Interviewer: The target is a DUF1937 family protein from Paracoccaceae, possibly one domain of it: PERVAKHAAGLVYVSAPYLEKVQIRGAWRFERSVGCSTEASRERLRLAACGVTTVCPAVDMAEMAHARAALHREDEAPDPLDAAYWRAWSNPLLSAARLIAVPAIPGWDSCALVWRDLRFALTYNLPVHVYGGLE

The starting binder is a nanobody: QVQLQESGGGLVQPGGSLRLSCAASGFTIRLNMLRWYRQAPGEEREFVAFIIGNGGSTNYADSVKGRFTISRDNGKNTLYLQMNSLKPEDTAVYFCVASFGPTTRSWGQGTQVTVSS

The predicted pose of the binder on its target:
Amino acid sequence: PERVAKHAAGLVYVSAPYLEKVQIRGAWRFERSVGCSTEASRERLRLAACGVTTVCPAVDMAEMAHARAALHREDEAPDPLDAAYWRAWSNPLLSAARLIAVPAIPGWDSCALVWRDLRFALTYNLPVHVYGGLE
Amino acid sequence: QVQLQESGGGLVQPGGSLRLSCAASGFTIRLNMLRWYRQAPGEEREFVAFIIGNGGSTNYADSVKGRFTISRDNGKNTLYLQMNSLKPEDTAVYFCVASFGPTTRSWGQGTQVTVSS
Repeated sequence: PERVAKHAAGLVYVSAPYLEKVQIRGAWRFERSVGCSTEASRERLRLAACGVTTVCPAVDMAEMAHARAALHREDEAPDPLDAAYWRAWSNPLLSAARLIAVPAIPGWDSCALVWRDLRFALTYNLPVHVYGGLE
Repeated sequence: QVQLQESGGGLVQPGGSLRLSCAASGFTIRLNMLRWYRQAPGEEREFVAFIIGNGGSTNYADSVKGRFTISRDNGKNTLYLQMNSLKPEDTAVYFCVASFGPTTRSWGQGTQVTVSS
């Protein structure tokens, strides 16, 4: 987190795994979604303690999926596992980012949405920091 | 065609130094994640270090932190691993690895490093 704080000069986009971790045999699992959101939120809290303002699509997606399940609005909301939808939904946040922070949550380098974010950063020369967990 | 070729391995005494190189062709190293892995006889491949991003964000396995330095020369399209204060437990085949996506990776052939008196 301190390394990110030294290089942060604006909005930090936290790229955390979600889709691959929140399903069993293609079925979305509420308890896994809560776990994913909690893991990402803990890393966001560490950044906040260093004065870093973040957005984290994995947390936002989890909250919307939880609301969908709680309100029984499955026909009015996107499938929590719809990768194409979430890629499109998160594009404005990614475009506004000044730095991509990747917490080293297990599975980070095997997650398609994390790699979408990394590819964007590498293509447009946006700073990327992978932090935590690896020490 | 993607290719990675390691060089610079050899026999060295404990406390010595080596610099490994990995010449890349068929892709641009600046635009991808580059890693070093190693494999000792009878062991699974072990992560050593990676580098990603324009600013060269780096990370190391605890066992090599402070002794090894990963770097790259984007102009020569070459990845490096500077290994200092070598120990017998660093003896392994060292592999250069490029990652292009969550499941898409290319491996080099490996170069042997032996630390022995």

Where do they meet?

Designer: On a patch of target helices, strands and loops. Binder Met33 and Phe50 lie against target Trp108, and Ile52 against target Leu118 and Leu122. Binder Arg35 and Arg105 form salt bridges with target Asp109, while CDR3 meets target Trp115 and Arg119. Numbering is sequential along each chain, without an antibody scheme. All structures and outcomes here are computed predictions, not measurements.

Interviewer: Met33, in CDR1, rests on target Trp108 and Trp115. What's the predicted binding outcome of Met33→Ile?

Designer: An improvement, making this the current lead. Isoleucine keeps both contacts, and its stiffer, branched side chain may suit those rings better. Binder Arg30 and Leu31 now engage target Leu122, and Ile52 reaches target Val128, although Leu31 and Asn32 lose hydrogen bonds to target Arg119.

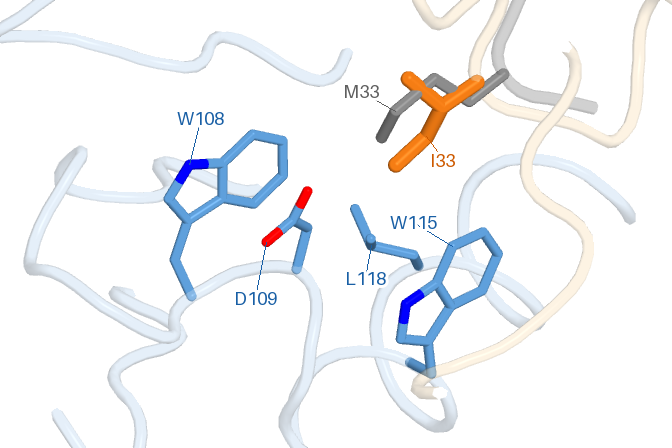
Met33→Ile beside target Trp108 and Trp115, with the old side chain gray, the new one orange and target residues blue. Here and below, any dashes link polar atoms that lie close in one sampled model; the text counts only contacts that most of the models share.

Interviewer: In CDR3, the backbones of Phe100 and Gly101 hydrogen-bond to target Arg119 and Trp115, respectively. Is Phe100→Asn + Gly101→Leu predicted to bind more tightly, and so worth synthesizing?

Designer: No, it is predicted to bind far worse. No reliable binding arrangement emerges. The pair may distort the loop, but either substitution could be responsible.

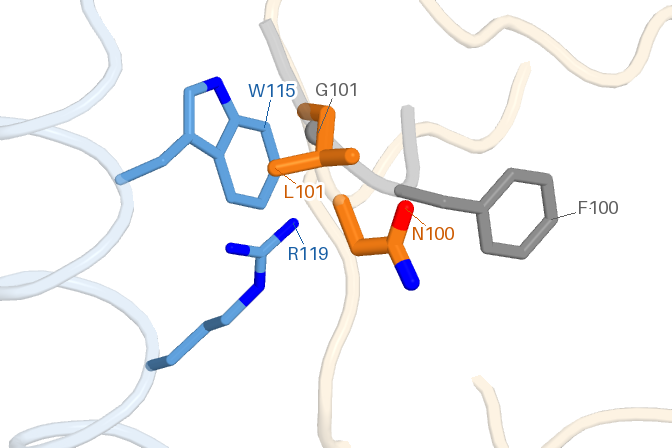
Phe100→Asn + Gly101→Leu, overlaid on the lead's pose, with target Trp115 and Arg119.

Interviewer: Ser57, in CDR2, hydrogen-bonds to the backbone of target Val128 and Val130 and touches His129. Ser99, in CDR3, rests on target Trp115. Which way, if any, would Ser57→Arg + Ser99→Pro move predicted binding?

Designer: Sharply downward, with the modelled pose too uncertain to read. Arginine may crowd the target strand, or proline may bend CDR3 unfavorably.

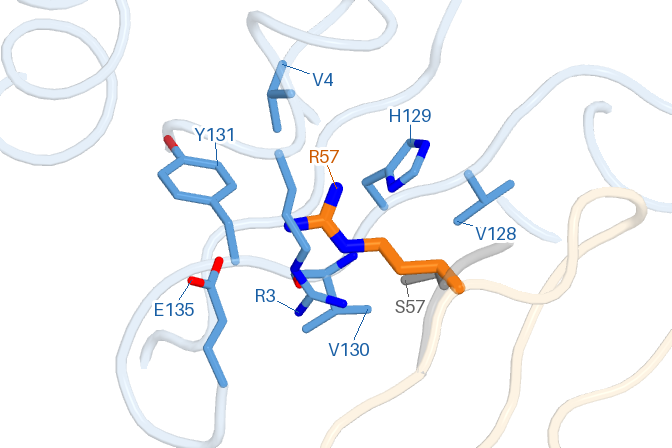
Ser57→Arg, overlaid on the lead's pose, with target Val128, His129 and Val130.

Interviewer: Pro102, in CDR3, sits against target Ser110, Cys111 and Trp115. Is Pro102→Asn expected to make a weaker binder?

Designer: Yes, much weaker in the prediction. Asparagine keeps the first two contacts but trades Trp115 for target Ala112. Proline probably supplies both a nonpolar surface for the tryptophan and rigidity for the loop.

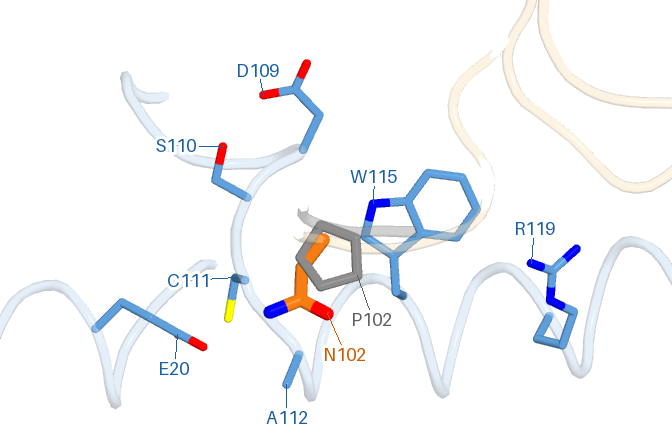
Pro102→Asn near target Ser110, Cys111, Ala112 and Trp115.

Interviewer: Asn32, in CDR1, grazes target Leu122, and Gly56, in CDR2, grazes target His129. Does Asn32→Gly + Gly56→Gln outperform the current lead?

Designer: Yes, it is predicted to, and both substitutions carry forward. Gly32 still skims Leu122, and Gln56 brushes target Arg3 and His129. Binder framework residues Phe47 and Lys65 lose contacts with the target's tail. The contacts don't explain the gain.

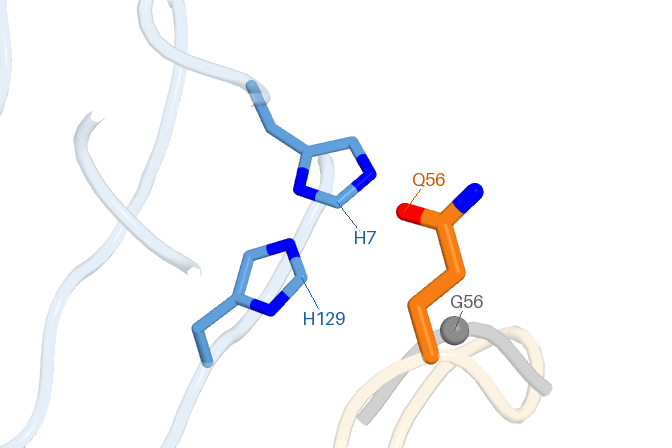
Gly56→Gln near target His7 and His129.

Interviewer: In CDR2, Gly55 has no consistent partner, while Ser57 touches target His129 and bonds to the Val130 backbone. Would Gly55→Tyr + Ser57→Gly compromise the binder's predicted hold?

Designer: Unlikely; the predicted hold tightens, and this becomes the current lead. Tyr55 lies across target Asn125, Leu126 and Pro127, hydrogen-bonding to Asn125's side chain and backbone. Gly57 makes only slight contact, but binder Asn54 bonds to target Asn125, and Asn59 to target Arg3 and the Val130 backbone. CDR2 may settle more closely, though neither substitution alone can be credited.

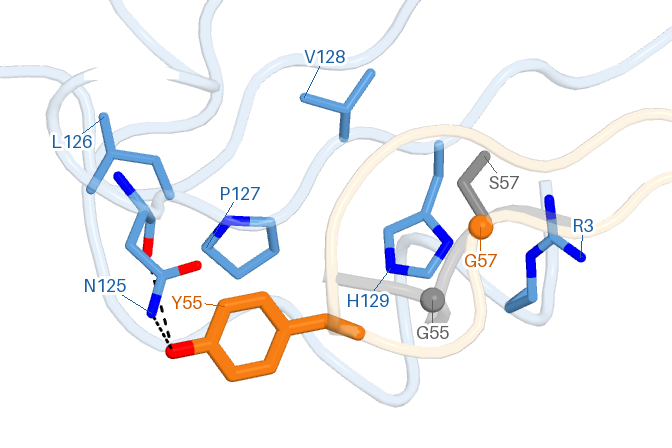
Gly55→Tyr + Ser57→Gly, with the old binder overlaid on the new pose, along target Asn125 through His129.

Interviewer: Tyr55 covers that target loop, and Gln56 brushes target Arg3, His7 and His129. What's the predicted outcome of Tyr55→Asn + Gln56→Leu?

Designer: A reduction. Leu56 meets His7 and His129, and its backbone bonds to Arg3 and His129. But Asn55 finds no lasting partner, and binder Asn54 and Asn59 lose their bonds to target Asn125 and Arg3. Those losses may outweigh the gains.

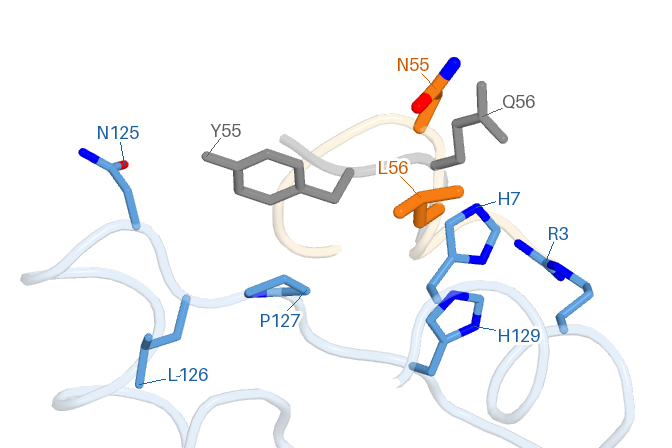
Tyr55→Asn + Gln56→Leu near target Arg3, His7, Asn125 and His129.

Interviewer: Arg35, in CDR1, pairs with target Asp109. Is Arg35→Pro expected to bind more tightly, and so worth making?

Designer: No, it is predicted to bind worse. The salt bridge disappears, as does binder Ser99's contact with target Trp115. Losing the charge likely matters, and proline may also disturb the binder's backbone.

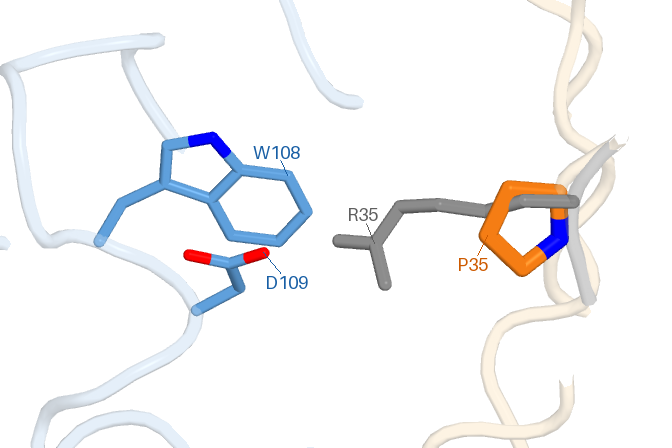
Arg35→Pro near target Trp108 and Asp109.

Interviewer: Gly53, in CDR2, skims target Leu122, and Arg105, in CDR3, also pairs with target Asp109. Where would Gly53→Asn + Arg105→Lys move computed binding?

Designer: Far downward, in the prediction. Lysine keeps the charge but not the salt bridge, perhaps lacking arginine's reach and forked tip. Asn53 grazes target Leu126, Pro127 and Val128, while binder Asn54 and Tyr55 each lose a bond to target Asn125. Either loop could account for the drop.

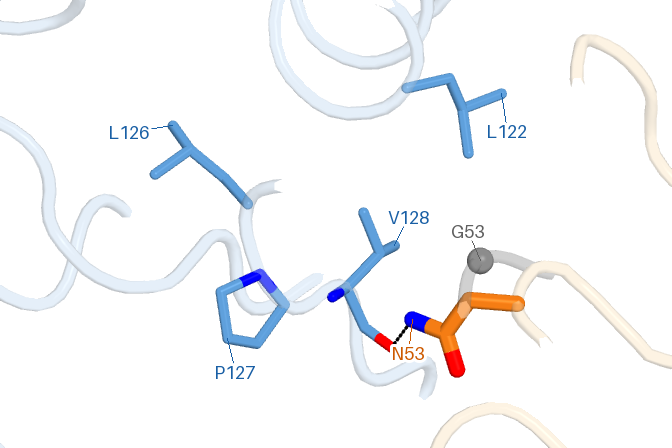
Gly53→Asn near target Leu122, Leu126, Pro127 and Val128.

Interviewer: Leu34, in CDR1, has no regular target contact, and Gly101's backbone bonds to target Trp115. Is Leu34→Asn + Gly101→Ser expected to weaken the binder?

Designer: No, predicted binding is about unchanged, so the current lead stays. Asn34 remains off the interface, and Ser101 keeps the backbone bond, suggesting a small side chain fits there.

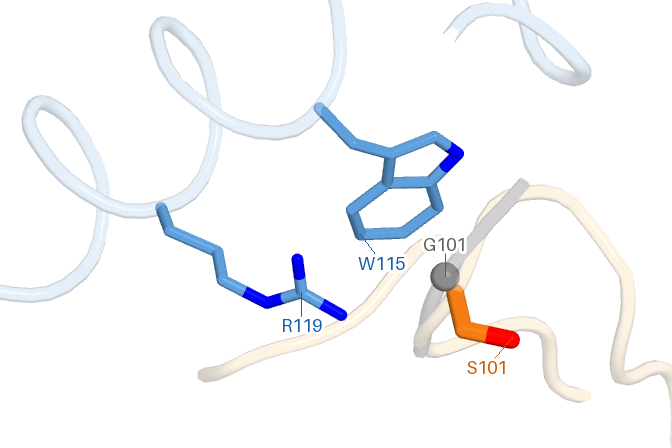
Gly101→Ser beside target Trp115 and Arg119.

Interviewer: With Tyr55 on target Asn125 through Pro127 and Ser99 on target Trp115, does Tyr55→Ser + Ser99→Gln outperform the current lead?

Designer: No, they are predicted to perform alike, so neither substitution is kept. Ser55 lets go of the target, and binder Asn54 loses its Asn125 bond. Gln99 keeps Trp115 and bonds to the target Asp109 backbone. Binder Gln56 settles against target His7, and Ile52 shifts from target Trp108 to Leu118. Gains may offset losses, or the tyrosine matters less than its contacts suggest.

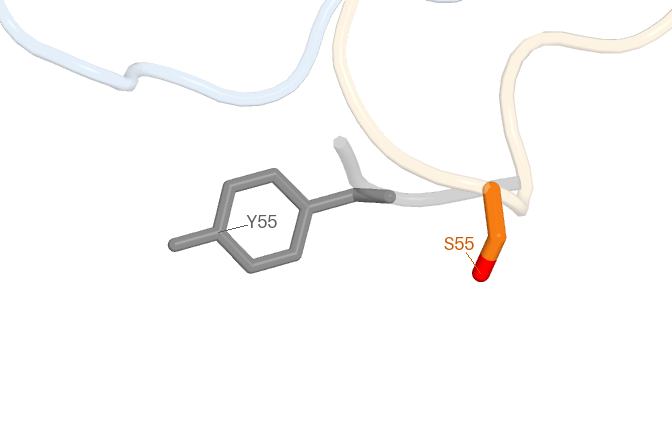
Tyr55→Ser, with the old binder overlaid on the new pose and no target residue close enough to draw.

Interviewer: Gln56 lightly touches target Arg3, His7 and His129, and Ser99 meets target Trp115. Would Gln56→Ala + Ser99→Gln compromise the modelled hold?

Designer: Unlikely; the predicted hold stays about the same, and the lead stands. Ala56 still brushes Arg3 and His129. Gln99 again keeps Trp115 and bonds to the target Asp109 backbone, so an extra hydrogen bond need not bring a net gain.

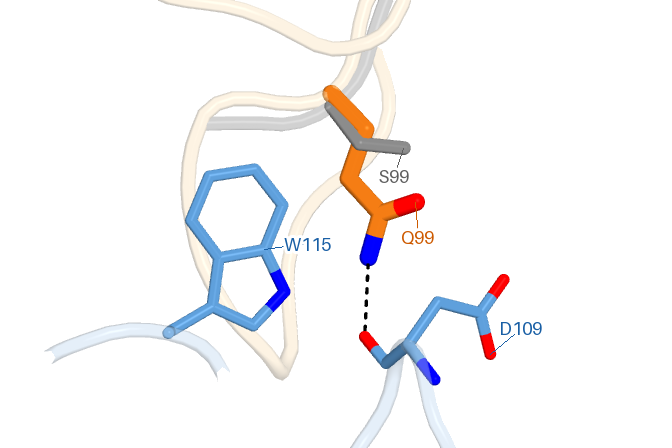
Ser99→Gln beside target Asp109 and Trp115.

Interviewer: The backbone of Thr58, in CDR2, bonds to target Arg3. What's the predicted outcome of Thr58→Ser together with Ser99→Tyr, at that Trp115 contact?

Designer: A large reduction. Tyr99 presses against target Asp109 and Trp115, but Ser58 loses the Arg3 bond. Despite some new contacts elsewhere, binder Ile52 leaves target Trp108 and Tyr55 loosens from target Asn125. The bulky ring may displace the binder, though Ser58 could share responsibility.

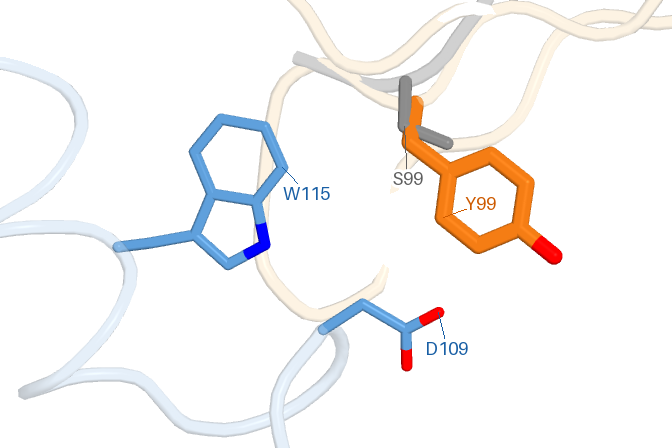
Ser99→Tyr beside target Asp109 and Trp115.

Interviewer: Ile52, in CDR2, nestles among target Trp108, Leu122 and Val128, and Arg105 pairs with target Asp109. Is Ile52→Arg + Arg105→Asp worth synthesizing?

Designer: No, it is expected to bind far worse, and no dependable pose appears. One substitution puts a charge into a nonpolar patch, and the other sets acid against acid. Either could be enough.

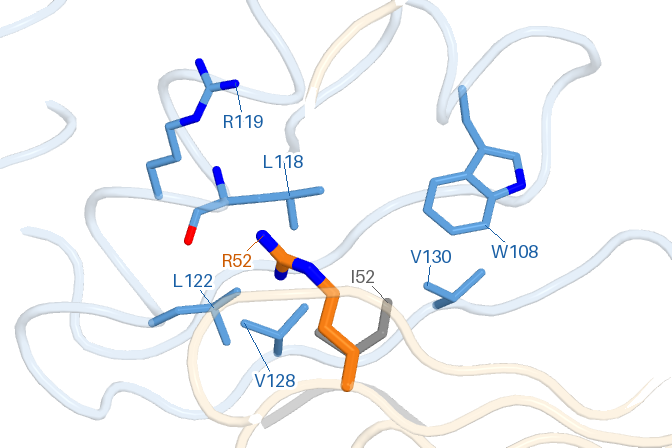
Ile52→Arg, overlaid on the lead's pose, among target Trp108, Leu122 and Val128.

Interviewer: Leu31, in CDR1, rests on target Leu122, and Gln56 skims target Arg3, His7 and His129. Which way would Leu31→Asp + Gln56→Leu move modelled binding?

Designer: Steeply downward, by prediction. Asp31 only grazes target Trp115 and Leu122. Leu56 meets target His7 and Pro127, and its backbone bonds to His129, while binder Gly57 gains a backbone bond with target Val128. However, binder Tyr55 loses some packing and Asn59 loses target Arg3. Aspartate likely suits Leu122 poorly, but Leu56 appears in both designs that lose that Asn59 bond, so it may contribute.

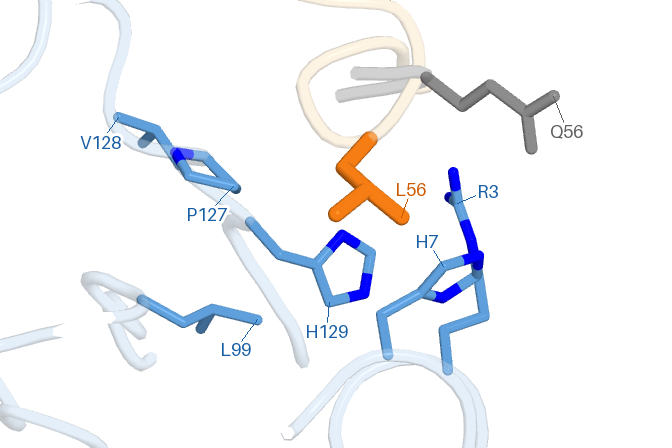
Gln56→Leu near target Arg3, His7, Pro127 and His129.

Interviewer: Which design comes out best?

Designer: The one carrying Asn32→Gly + Met33→Ile + Gly55→Tyr + Gly56→Gln + Ser57→Gly. It has a confidently modelled interface and is predicted to bind far better than the start.

Its sequence is: QVQLQESGGGLVQPGGSLRLSCAASGFTIRLGILRWYRQAPGEEREFVAFIIGNYQGTNYADSVKGRFTISRDNGKNTLYLQMNSLKPEDTAVYFCVASFGPTTRSWGQGTQVTVSS

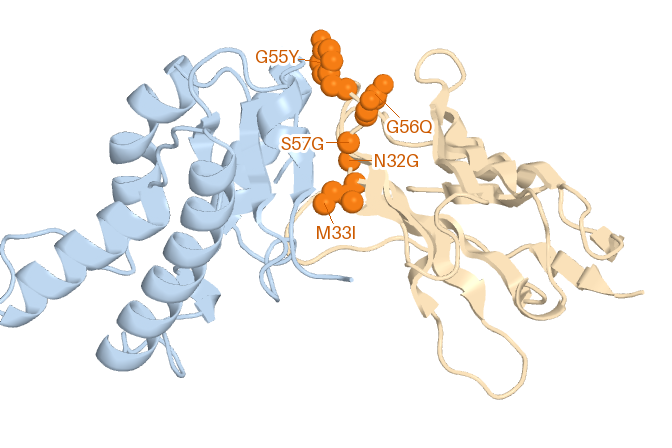
The final complex, with the target pale blue, the binder pale orange and side chains that differ from the start as orange spheres.

Interviewer: What does this target want from a binder?

Designer: The predictions favor nonpolar side chains at binder Leu31, Ile33, Phe50, Ile52 and Pro102, covering target Trp108, Trp115, Leu122, Val128 and Val130. They favor arginines at binder positions 35 and 105 facing target Asp109, and a CDR3 backbone that bonds to target Trp115 and Arg119. In CDR2, Tyr55 with Gly57 is favored, supported by hydrogen bonds from Asn54, Thr58 and Asn59, although the tyrosine is not always essential.

They disfavor removing Pro102 or introducing proline at 35. With less certainty, since these substitutions come in pairs, they argue against charges at binder positions 31 and 52, lysine or aspartate at 105, leucine at 56 or 101, arginine at 57, and proline or tyrosine at 99.